# Reading an antibody interface on an archaeal DUF1858 protein

This site on an archaeal DUF1858 domain-containing protein poses a mixed chemical problem. Nonpolar side chains, charged groups and exposed loop backbone lie close together, so a binder must cover greasy surface while offering partners to the polar groups it removes from water.

Target sequence: MITKESIIGDVLKKYPDSAEVMFKHGLHCIGCRVSAYESIENGCKVHGMDEKQVDALVKEINKSIRA

Starting antibody Fv: VH: QVQLVQSGAEVKKPGSSVKVSCKASGGTSNLYYIGWVRQAPGQGLEWVGSVFVLFSYANYARKFQGRVTITADKSSNIAYMELTSLRFEDTAVYYCAREGFERPVPGSRKTYELEYVWGQGTTVTVSS VL: QSALTQPPSASGSPGQSVTISCTGTYNDVGDYNYVSWYQQHAGKVPKLMIFEDNRRASGVPDRFSGSKSGNTASLTVSGLQAEDEADYYCSSIVVKSYLEVFGGGTKLTVL

Predicted complex (target, then binder):
Amino acid sequence: MITKESIIGDVLKKYPDSAEVMFKHGLHCIGCRVSAYESIENGCKVHGMDEKQVDALVKEINKSIRA
Amino acid sequence: QVQLVQSGAEVKKPGSSVKVSCKASGGTSNLYYIGWVRQAPGQGLEWVGSVFVLFSYANYARKFQGRVTITADKSSNIAYMELTSLRFEDTAVYYCAREGFERPVPGSRKTYELEYVWGQGTTVTVSS
Amino acid sequence: QSALTQPPSASGSPGQSVTISCTGTYNDVGDYNYVSWYQQHAGKVPKLMIFEDNRRASGVPDRFSGSKSGNTASLTVSGLQAEDEADYYCSSIVVKSYLEVFGGGTKLTVL
Repeated sequence: MITKESIIGDVLKKYPDSAEVMFKHGLHCIGCRVSAYESIENGCKVHGMDEKQVDALVKEINKSIRA
Repeated sequence: QVQLVQSGAEVKKPGSSVKVSCKASGGTSNLYYIGWVRQAPGQGLEWVGSVFVLFSYANYARKFQGRVTITADKSSNIAYMELTSLRFEDTAVYYCAREGFERPVPGSRKTYELEYVWGQGTTVTVSS
Repeated sequence: QSALTQPPSASGSPGQSVTISCTGTYNDVGDYNYVSWYQQHAGKVPKLMIFEDNRRASGVPDRFSGSKSGNTASLTVSGLQAEDEADYYCSSIVVKSYLEVFGGGTKLTVL
């Protein structure tokens, strides 16, 4: 189960298809040189996303993993 | 092992355009960027732009905005950089570089790592 | 054009440590940027040494280390060896937009 504290690089390594979900939500910085230790929450904050937007992203990622 | 092979050297006149290709082979993932970096003779590295191959999402250095177009064909794993209105100062070696993760083989013990690989470079000479 | 300031040269004797600096403004080097370091031997393609400020790329010896404090990033090469003689470039990547800028480069000479 992915949370807002999950590390973007780890999520992408384990669930590569989540990249599409991240990109759709505006998390365009999913390059390997910038994502290895960045949490989903912190990455989203850098992009100006609020807590509600972060929660929506995490929910959609978890939905895509279960599909 | 991921490898990048770029198109051959080009000699162009001022005012013309050049399109350089970069073919990735040996990888299994579509989660990667192709970046473009140039190096003029005797000079340092200069970032031109990059493309996220899966969605063909490109970013450009401000200096090149309006003159450069970077594209990707994810089905062939080829990225392109087109530079227009060429000037003498555009003479450089143009490198592509790939950064991405490789997918693990199911049921295998594998260590993920950053794959960061450079192409061999494409010399573009702008001469009258 | 360089947005990051590096010394044009650095030198050290075998076995010594050398530190190369990379200084920008807050918008170039800070909390929302990651610094990378590249090594380029004469006539060769560049090689990524350090990413995310202080992470070594695969196969890079642990005598290469990176750090970042304020608006300055540093590459330290300890136990200097003859093969370390090369040009070194820093770059800064804006996490938000994945825009990248390079430093002007530092020629490291091993005496």

Every structure and binding effect described here is computed, not measured. Numbering runs sequentially along each chain rather than following an antibody scheme. Binder residues are marked VH or VL, and unmarked residues belong to the target. Each trial is compared with the current lead, the best design up to that point.

## CDR-H3, CDR-H1 and CDR-L3

Trial 1. If we make VH Y112W and VL I93L, do we lose predicted affinity?

Result: No, the prediction is a gain, and both mutations enter the current lead. In CDR-H3, VH Tyr112 rests only against Lys13. Tryptophan keeps that contact, reaches Gly9, Ala36 and Tyr37, and hydrogen-bonds to Asp10. In CDR-L3, VL Leu93 retains Val34 but gives up Arg33. The broader ring plausibly helps by bridging helix and loop, although neither mutation is tested alone.

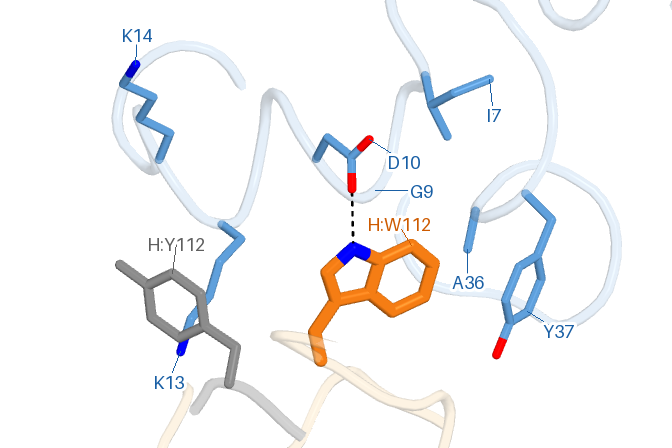
VH Y112W near Asp10, Lys13 and Tyr37, with the old side chain gray, the new one orange and target residues blue. These views use one predicted model apiece and draw its polar contacts as dashes; the text counts only contacts that most of the models share.

Trial 2. Suppose we could order the VH L31N, VL S91Q variant. Should it bind better or worse than the current lead?

Result: Far worse, by prediction, so the lead stands. In the lead, VH Leu31 of CDR-H1 lies against Leu12, while VL Ser91 of CDR-L3 grazes Arg33. The variant cannot be placed reliably, leaving its contacts unknown. Loss of a nonpolar contact or crowding by glutamine could be responsible.

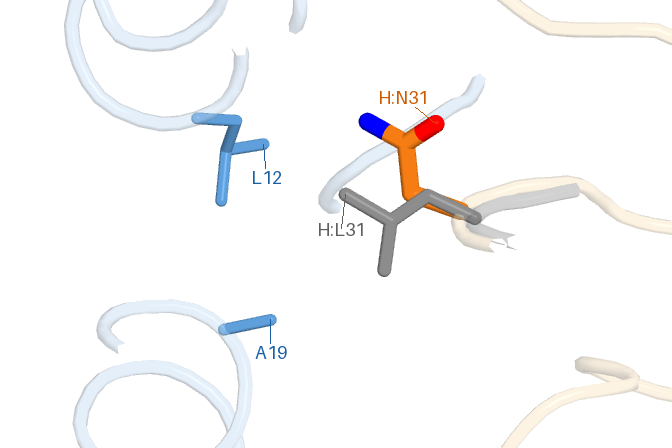
VH L31N, overlaid on the earlier design's pose, beside Leu12 and Ala19.

Trial 3. Could VH E99Q weaken the interaction?

Result: Yes, weaker binding is predicted, and the mutation is dropped. VH Glu99 in CDR-H3 touches Cys32 and holds Arg33 through both a salt bridge and a hydrogen bond to its backbone. Glutamine has nearly the same shape but no charge. This suggests that the charge matters, though there is no trustworthy model of the new contacts.

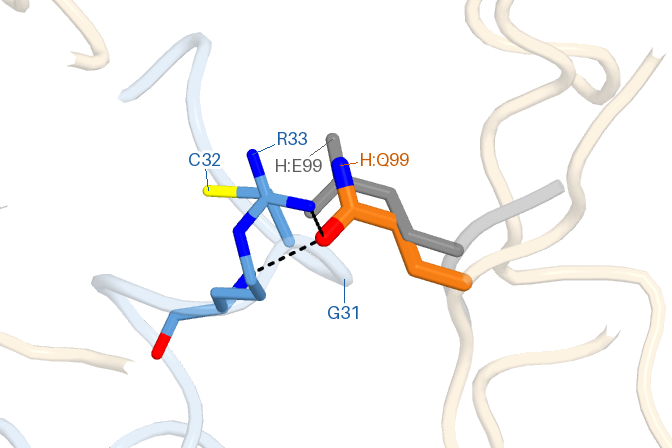
VH E99Q beside Gly31, Cys32 and Arg33.

Trial 4. Do VH L31D and VH Y116W weaken or strengthen binding?

Result: They greatly weaken predicted binding, and neither is kept. The variant's position on the target is uncertain. Aspartate would put a charge where VH Leu31 meets nonpolar Leu12, and tryptophan would add bulk where VH Tyr116 of CDR-H3 leans on Arg33. Both polar replacements of VH Leu31 fare badly, but each has a companion mutation that could be to blame.

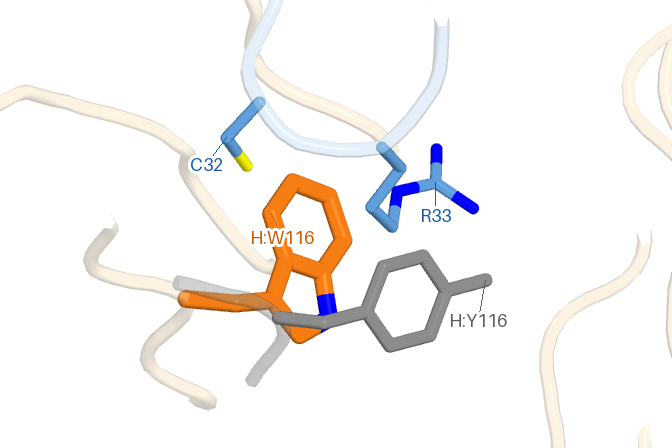
VH Y116W beside Cys32 and Arg33.

## CDR-H2 and the VL contact surface

Trial 5. Would swapping the current lead for its VH F52L variant improve our hit?

Result: Yes, this is a predicted improvement, and it becomes the current lead. VH Phe52 in CDR-H2 contacts Phe23 and Ile30, whereas leucine contacts only Phe23. Elsewhere, VL Leu48 comes to rest on Arg33. A smaller nonpolar side chain may let the surfaces settle together, but the contacts alone do not explain the gain.

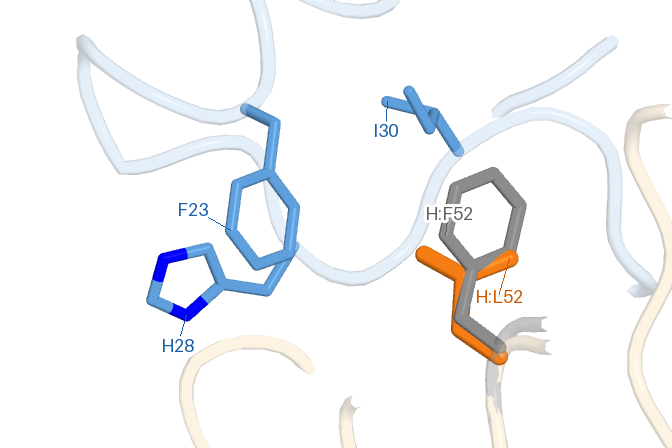
VH F52L near Phe23, His28 and Ile30.

Trial 6. In brief, what is the expected effect of VH G100Y with VL F51L?

Result: They are expected to diminish binding, so the lead is unchanged. VH Gly100 in CDR-H3 just brushes Gly31, and tyrosine there finds no stable partner. The framework residue VL Phe51 covers Arg33 and Tyr37, but leucine reaches only Arg33. The backbone of VH Leu114 also loses its hydrogen bond to Tyr37. A looser hold on Tyr37 may be the cost, as may the loss of glycine's flexibility.

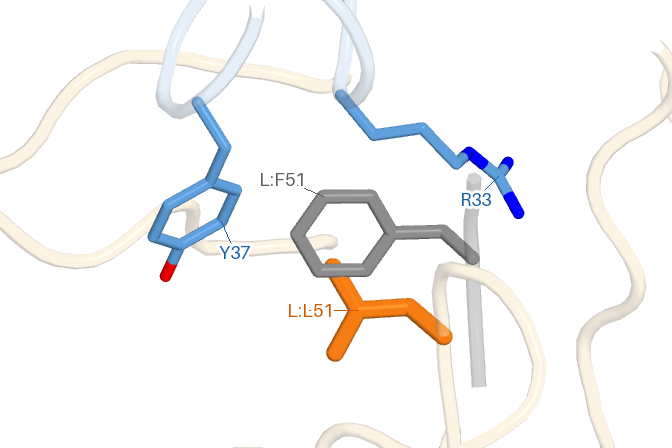
VL F51L beside Arg33 and Tyr37.

Trial 7. If we make VL V95N and VL Y98Q, do we lose affinity?

Result: Yes, computed affinity falls, and both are set aside. In CDR-L3, VL Val95 nestles against Val34, Val46 and His47, while asparagine misses His47. VL Tyr98 contacts Cys29 and hydrogen-bonds to Arg33, while glutamine only skims the target. The amides probably cover this largely nonpolar patch less well, though their effects cannot be separated.

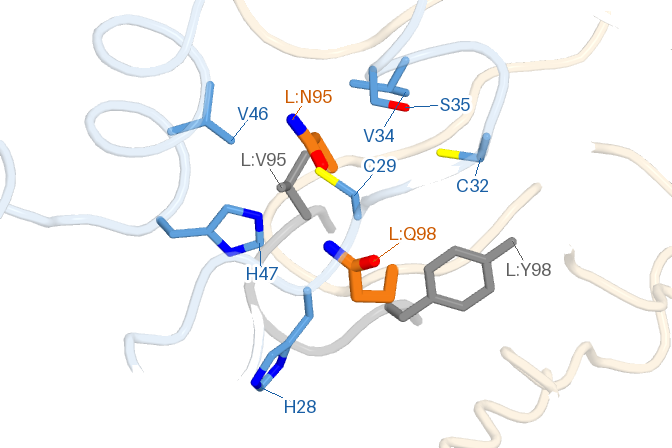
VL V95N and VL Y98Q near Cys29, Val34, Val46 and His47.

Trial 8. Before ordering a variant with VL F51L and VL R55K, should we expect better or worse binding?

Result: Worse; predicted binding drops, and the lead stays. VL Leu51 again misses Tyr37. In CDR-L2, VL Arg55 forms a salt bridge with Glu38 and a hydrogen bond to the Tyr37 backbone. Lysine still touches Tyr37 but makes neither bond, despite its matching charge. VH Trp112 and VH Leu114 also lose Tyr37, again suggesting that enclosing this ring is useful.

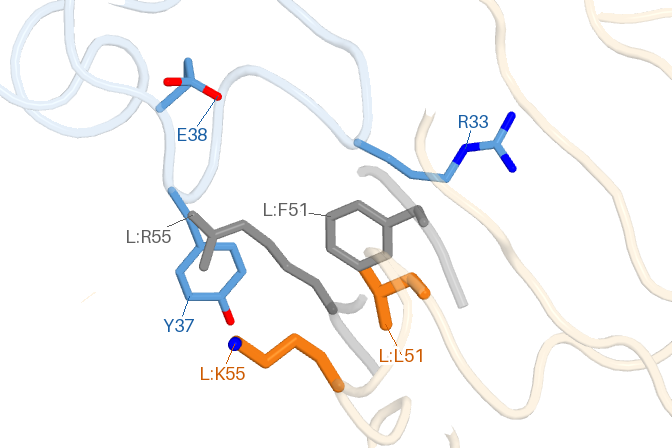
VL F51L and VL R55K near Arg33, Tyr37 and Glu38.

## Around Phe23 and the His28 loop

Trial 9. Could VH Y33W with VL K96R weaken the interaction?

Result: Unlikely; the pair is predicted to strengthen it and joins the current lead. VH Tyr33 in CDR-H1 hydrogen-bonds to the backbone at His28 and Ile30 and touches Cys32. Tryptophan keeps all but the His28 bond. In CDR-L3, VL Lys96 scarcely reaches His28 and His47, whereas arginine lies against His47. Its flat guanidinium group may suit that ring, but either mutation could supply the gain.

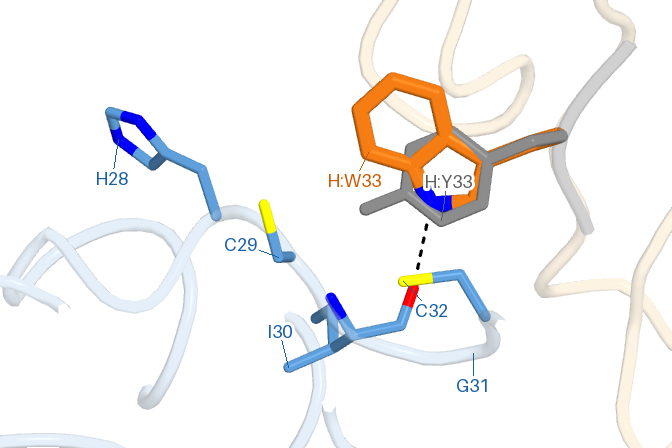
VH Y33W beside the target loop from His28 to Cys32.

Trial 10. Do VH F55V and VH Y57Q weaken or strengthen binding?

Result: Modelled binding weakens sharply, and the pair is discarded. In CDR-H2, VH Phe55 spans Ala19, Glu20 and Phe23, and the shorter valine loses Ala19. VH Tyr57 contacts Phe23 and His28 and hydrogen-bonds to the latter, while glutamine retains only Phe23. Removing both rings likely leaves this helix face poorly covered.

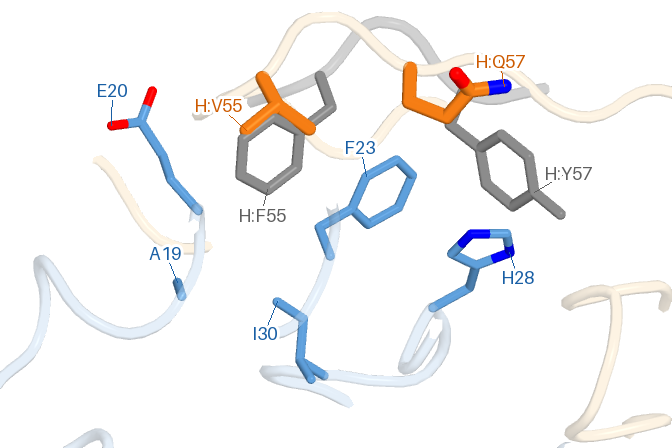
VH F55V and VH Y57Q near Ala19, Glu20, Phe23 and His28.

## The rim at CDR-H3 and CDR-L1

Trial 11. Would switching to the VH T111I variant improve our hit?

Result: No, it is predicted to be a lateral move and is not adopted. VH Thr111 in CDR-H3 grazes Lys13. Isoleucine rests on Asp10 and Lys13, and VH Lys110 gains a hydrogen bond to Tyr37. Nonpolar contact with charged residues at the rim may simply be worth little.

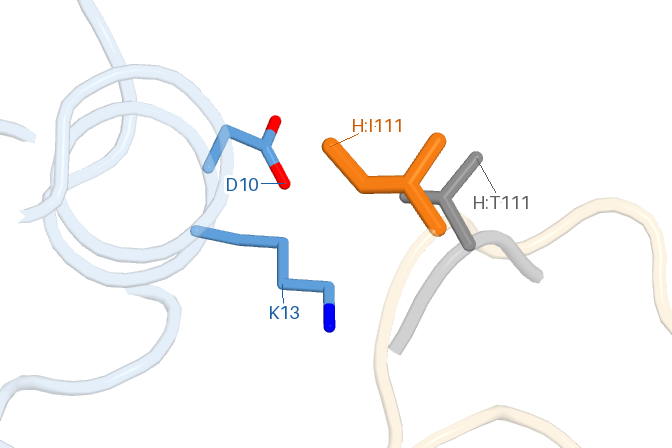
VH T111I beside Asp10 and Lys13.

Trial 12. What should VL D31P do to binding?

Result: Essentially no effect is expected, and the lead keeps its aspartate. Either side chain at this CDR-L1 position makes only glancing contact with Val46, which may explain why losing the charge matters so little.

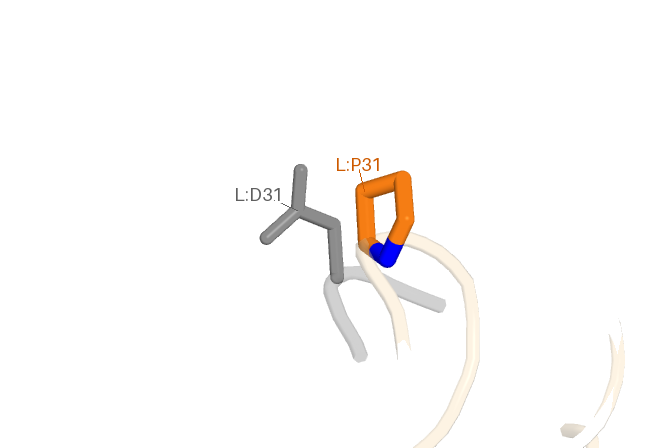
VL D31P, with no target residue close enough to be drawn.

## The Ala19 helix and the Tyr37 loop

Trial 13. If we make VH F55Y, do we lose affinity?

Result: Yes, predicted affinity falls, so phenylalanine stays. Tyrosine keeps Phe23 and hydrogen-bonds to the Glu20 backbone, but it loses phenylalanine's packing against Ala19 and Glu20. This single mutation suggests that the new bond does not repay the cost of fitting a hydroxyl into a snug nonpolar contact.

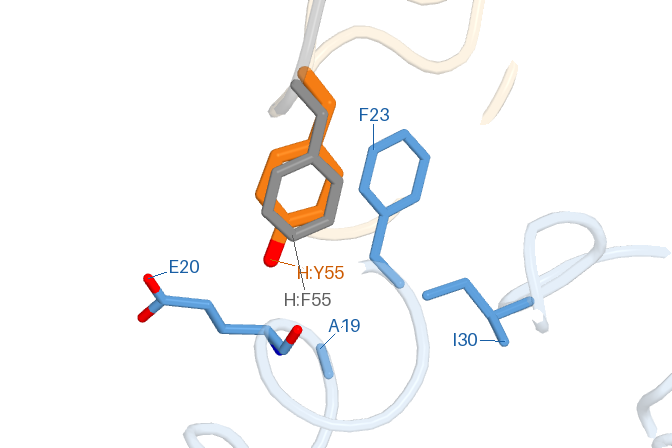
VH F55Y near Ala19, Glu20 and Phe23.

Trial 14. If we ordered the VH F55V, VH E113S variant, would it bind better or worse than the current lead?

Result: Much worse in the prediction, so it goes no further. VH Val55 holds only Phe23, losing Ala19 and Glu20. In CDR-H3, VH Glu113 and its serine replacement both merely brush Tyr37. The missing ring is the likelier cause, though removing the charge could contribute.

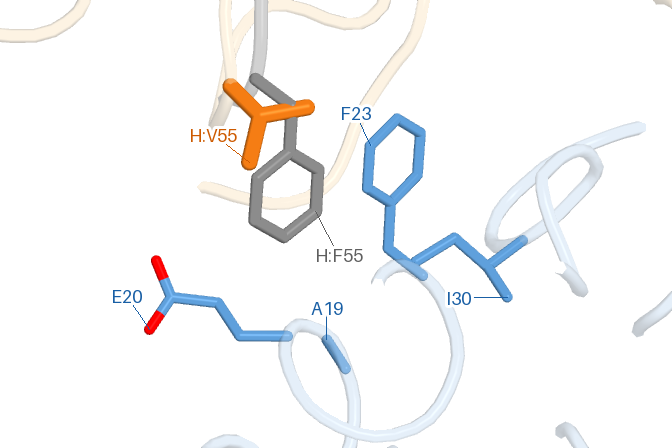
VH F55V with Ala19, Glu20, Phe23 and Ile30.

Trial 15. Could VH F55N with VL R55M weaken the interaction?

Result: Yes, a large loss is predicted, and the lead is retained. VH Asn55 also keeps Phe23 alone. VL Arg55 now only rests against Tyr37 in the lead, and methionine does likewise, although nearby VL Glu52 loses a hydrogen bond to the Tyr37 backbone. Every tested replacement of VH Phe55 loses Ala19, which points to a need for both reach and nonpolar character.

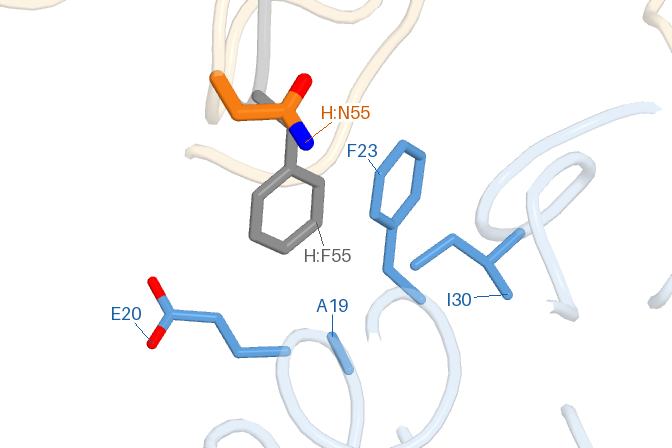
VH F55N near Ala19, Glu20 and Phe23.

Trial 16. Do VL R55K and VL V95Y weaken or strengthen binding?

Result: They weaken computed binding and are not carried forward. VL Lys55 preserves the Tyr37 contact. VL Tyr95 keeps valine's partners, adds Ser35, Glu38 and Gly43, and hydrogen-bonds to the Cys29 backbone. Across the interface, however, VH Phe101 loses Leu12, VH Trp112 loses Tyr37 and VH Leu114 loses Cys32. The bulky ring may gain locally while displacing CDR-H3, though the lysine cannot be ruled out.

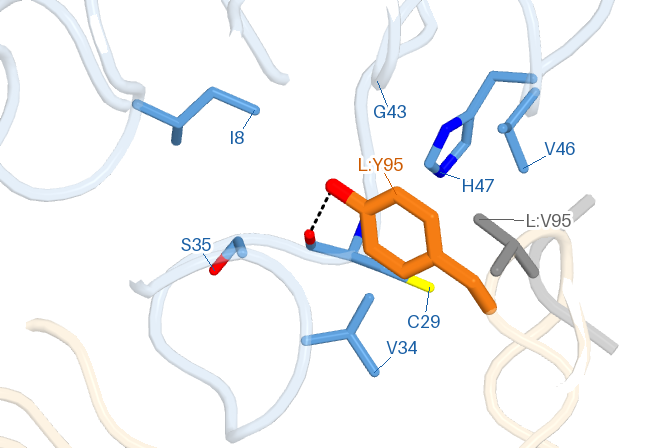
VL V95Y near Cys29, Val34, Ser35, Val46 and His47.

## The whole interface

The best design is the lead from trial 9, carrying VH Y33W, F52L and Y112W with VL I93L and K96R. It is predicted to bind far better than the starting Fv, with moderate confidence in the modelled interface.

Final sequence: VH: QVQLVQSGAEVKKPGSSVKVSCKASGGTSNLYWIGWVRQAPGQGLEWVGSVLVLFSYANYARKFQGRVTITADKSSNIAYMELTSLRFEDTAVYYCAREGFERPVPGSRKTWELEYVWGQGTTVTVSS VL: QSALTQPPSASGSPGQSVTISCTGTYNDVGDYNYVSWYQQHAGKVPKLMIFEDNRRASGVPDRFSGSKSGNTASLTVSGLQAEDEADYYCSSLVVRSYLEVFGGGTKLTVL

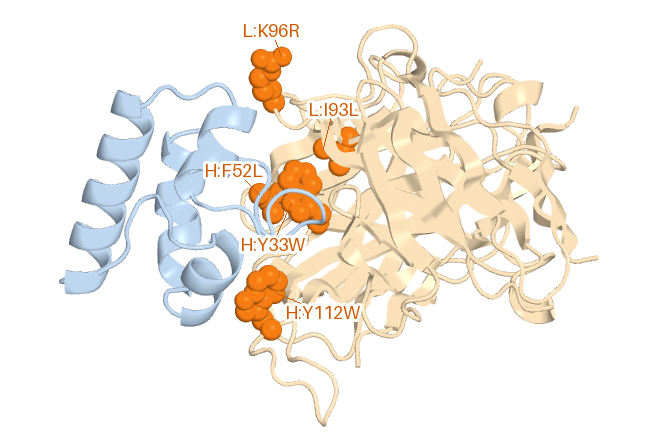
The final complex, with the target pale blue, the binder pale orange and side chains that differ from the start as orange spheres.

The predictions favor a binder that surrounds Arg33 with acids and aromatic rings. VH Glu99 and VL Glu100 supply salt bridges, while VH Tyr116 and VL Tyr38, Phe51 and Tyr98 line the pocket. Around Phe23, they favor phenylalanine at VH 55 and the smaller leucine at VH 52, alongside VH Tyr57.

Paired mutations give less direct support to tryptophan at VH 33 and 112, leucine at VH 31 and VL 93, compact valine at VL 95, and arginine at VL 55 and 96.

The predictions argue against neutralizing VH Glu99, shrinking VH Phe55 or making it polar, and loosening the contacts around Tyr37. Extra contacts alone are a poor guide, since those at the rim may add nothing and those won with bulk may cost contacts elsewhere.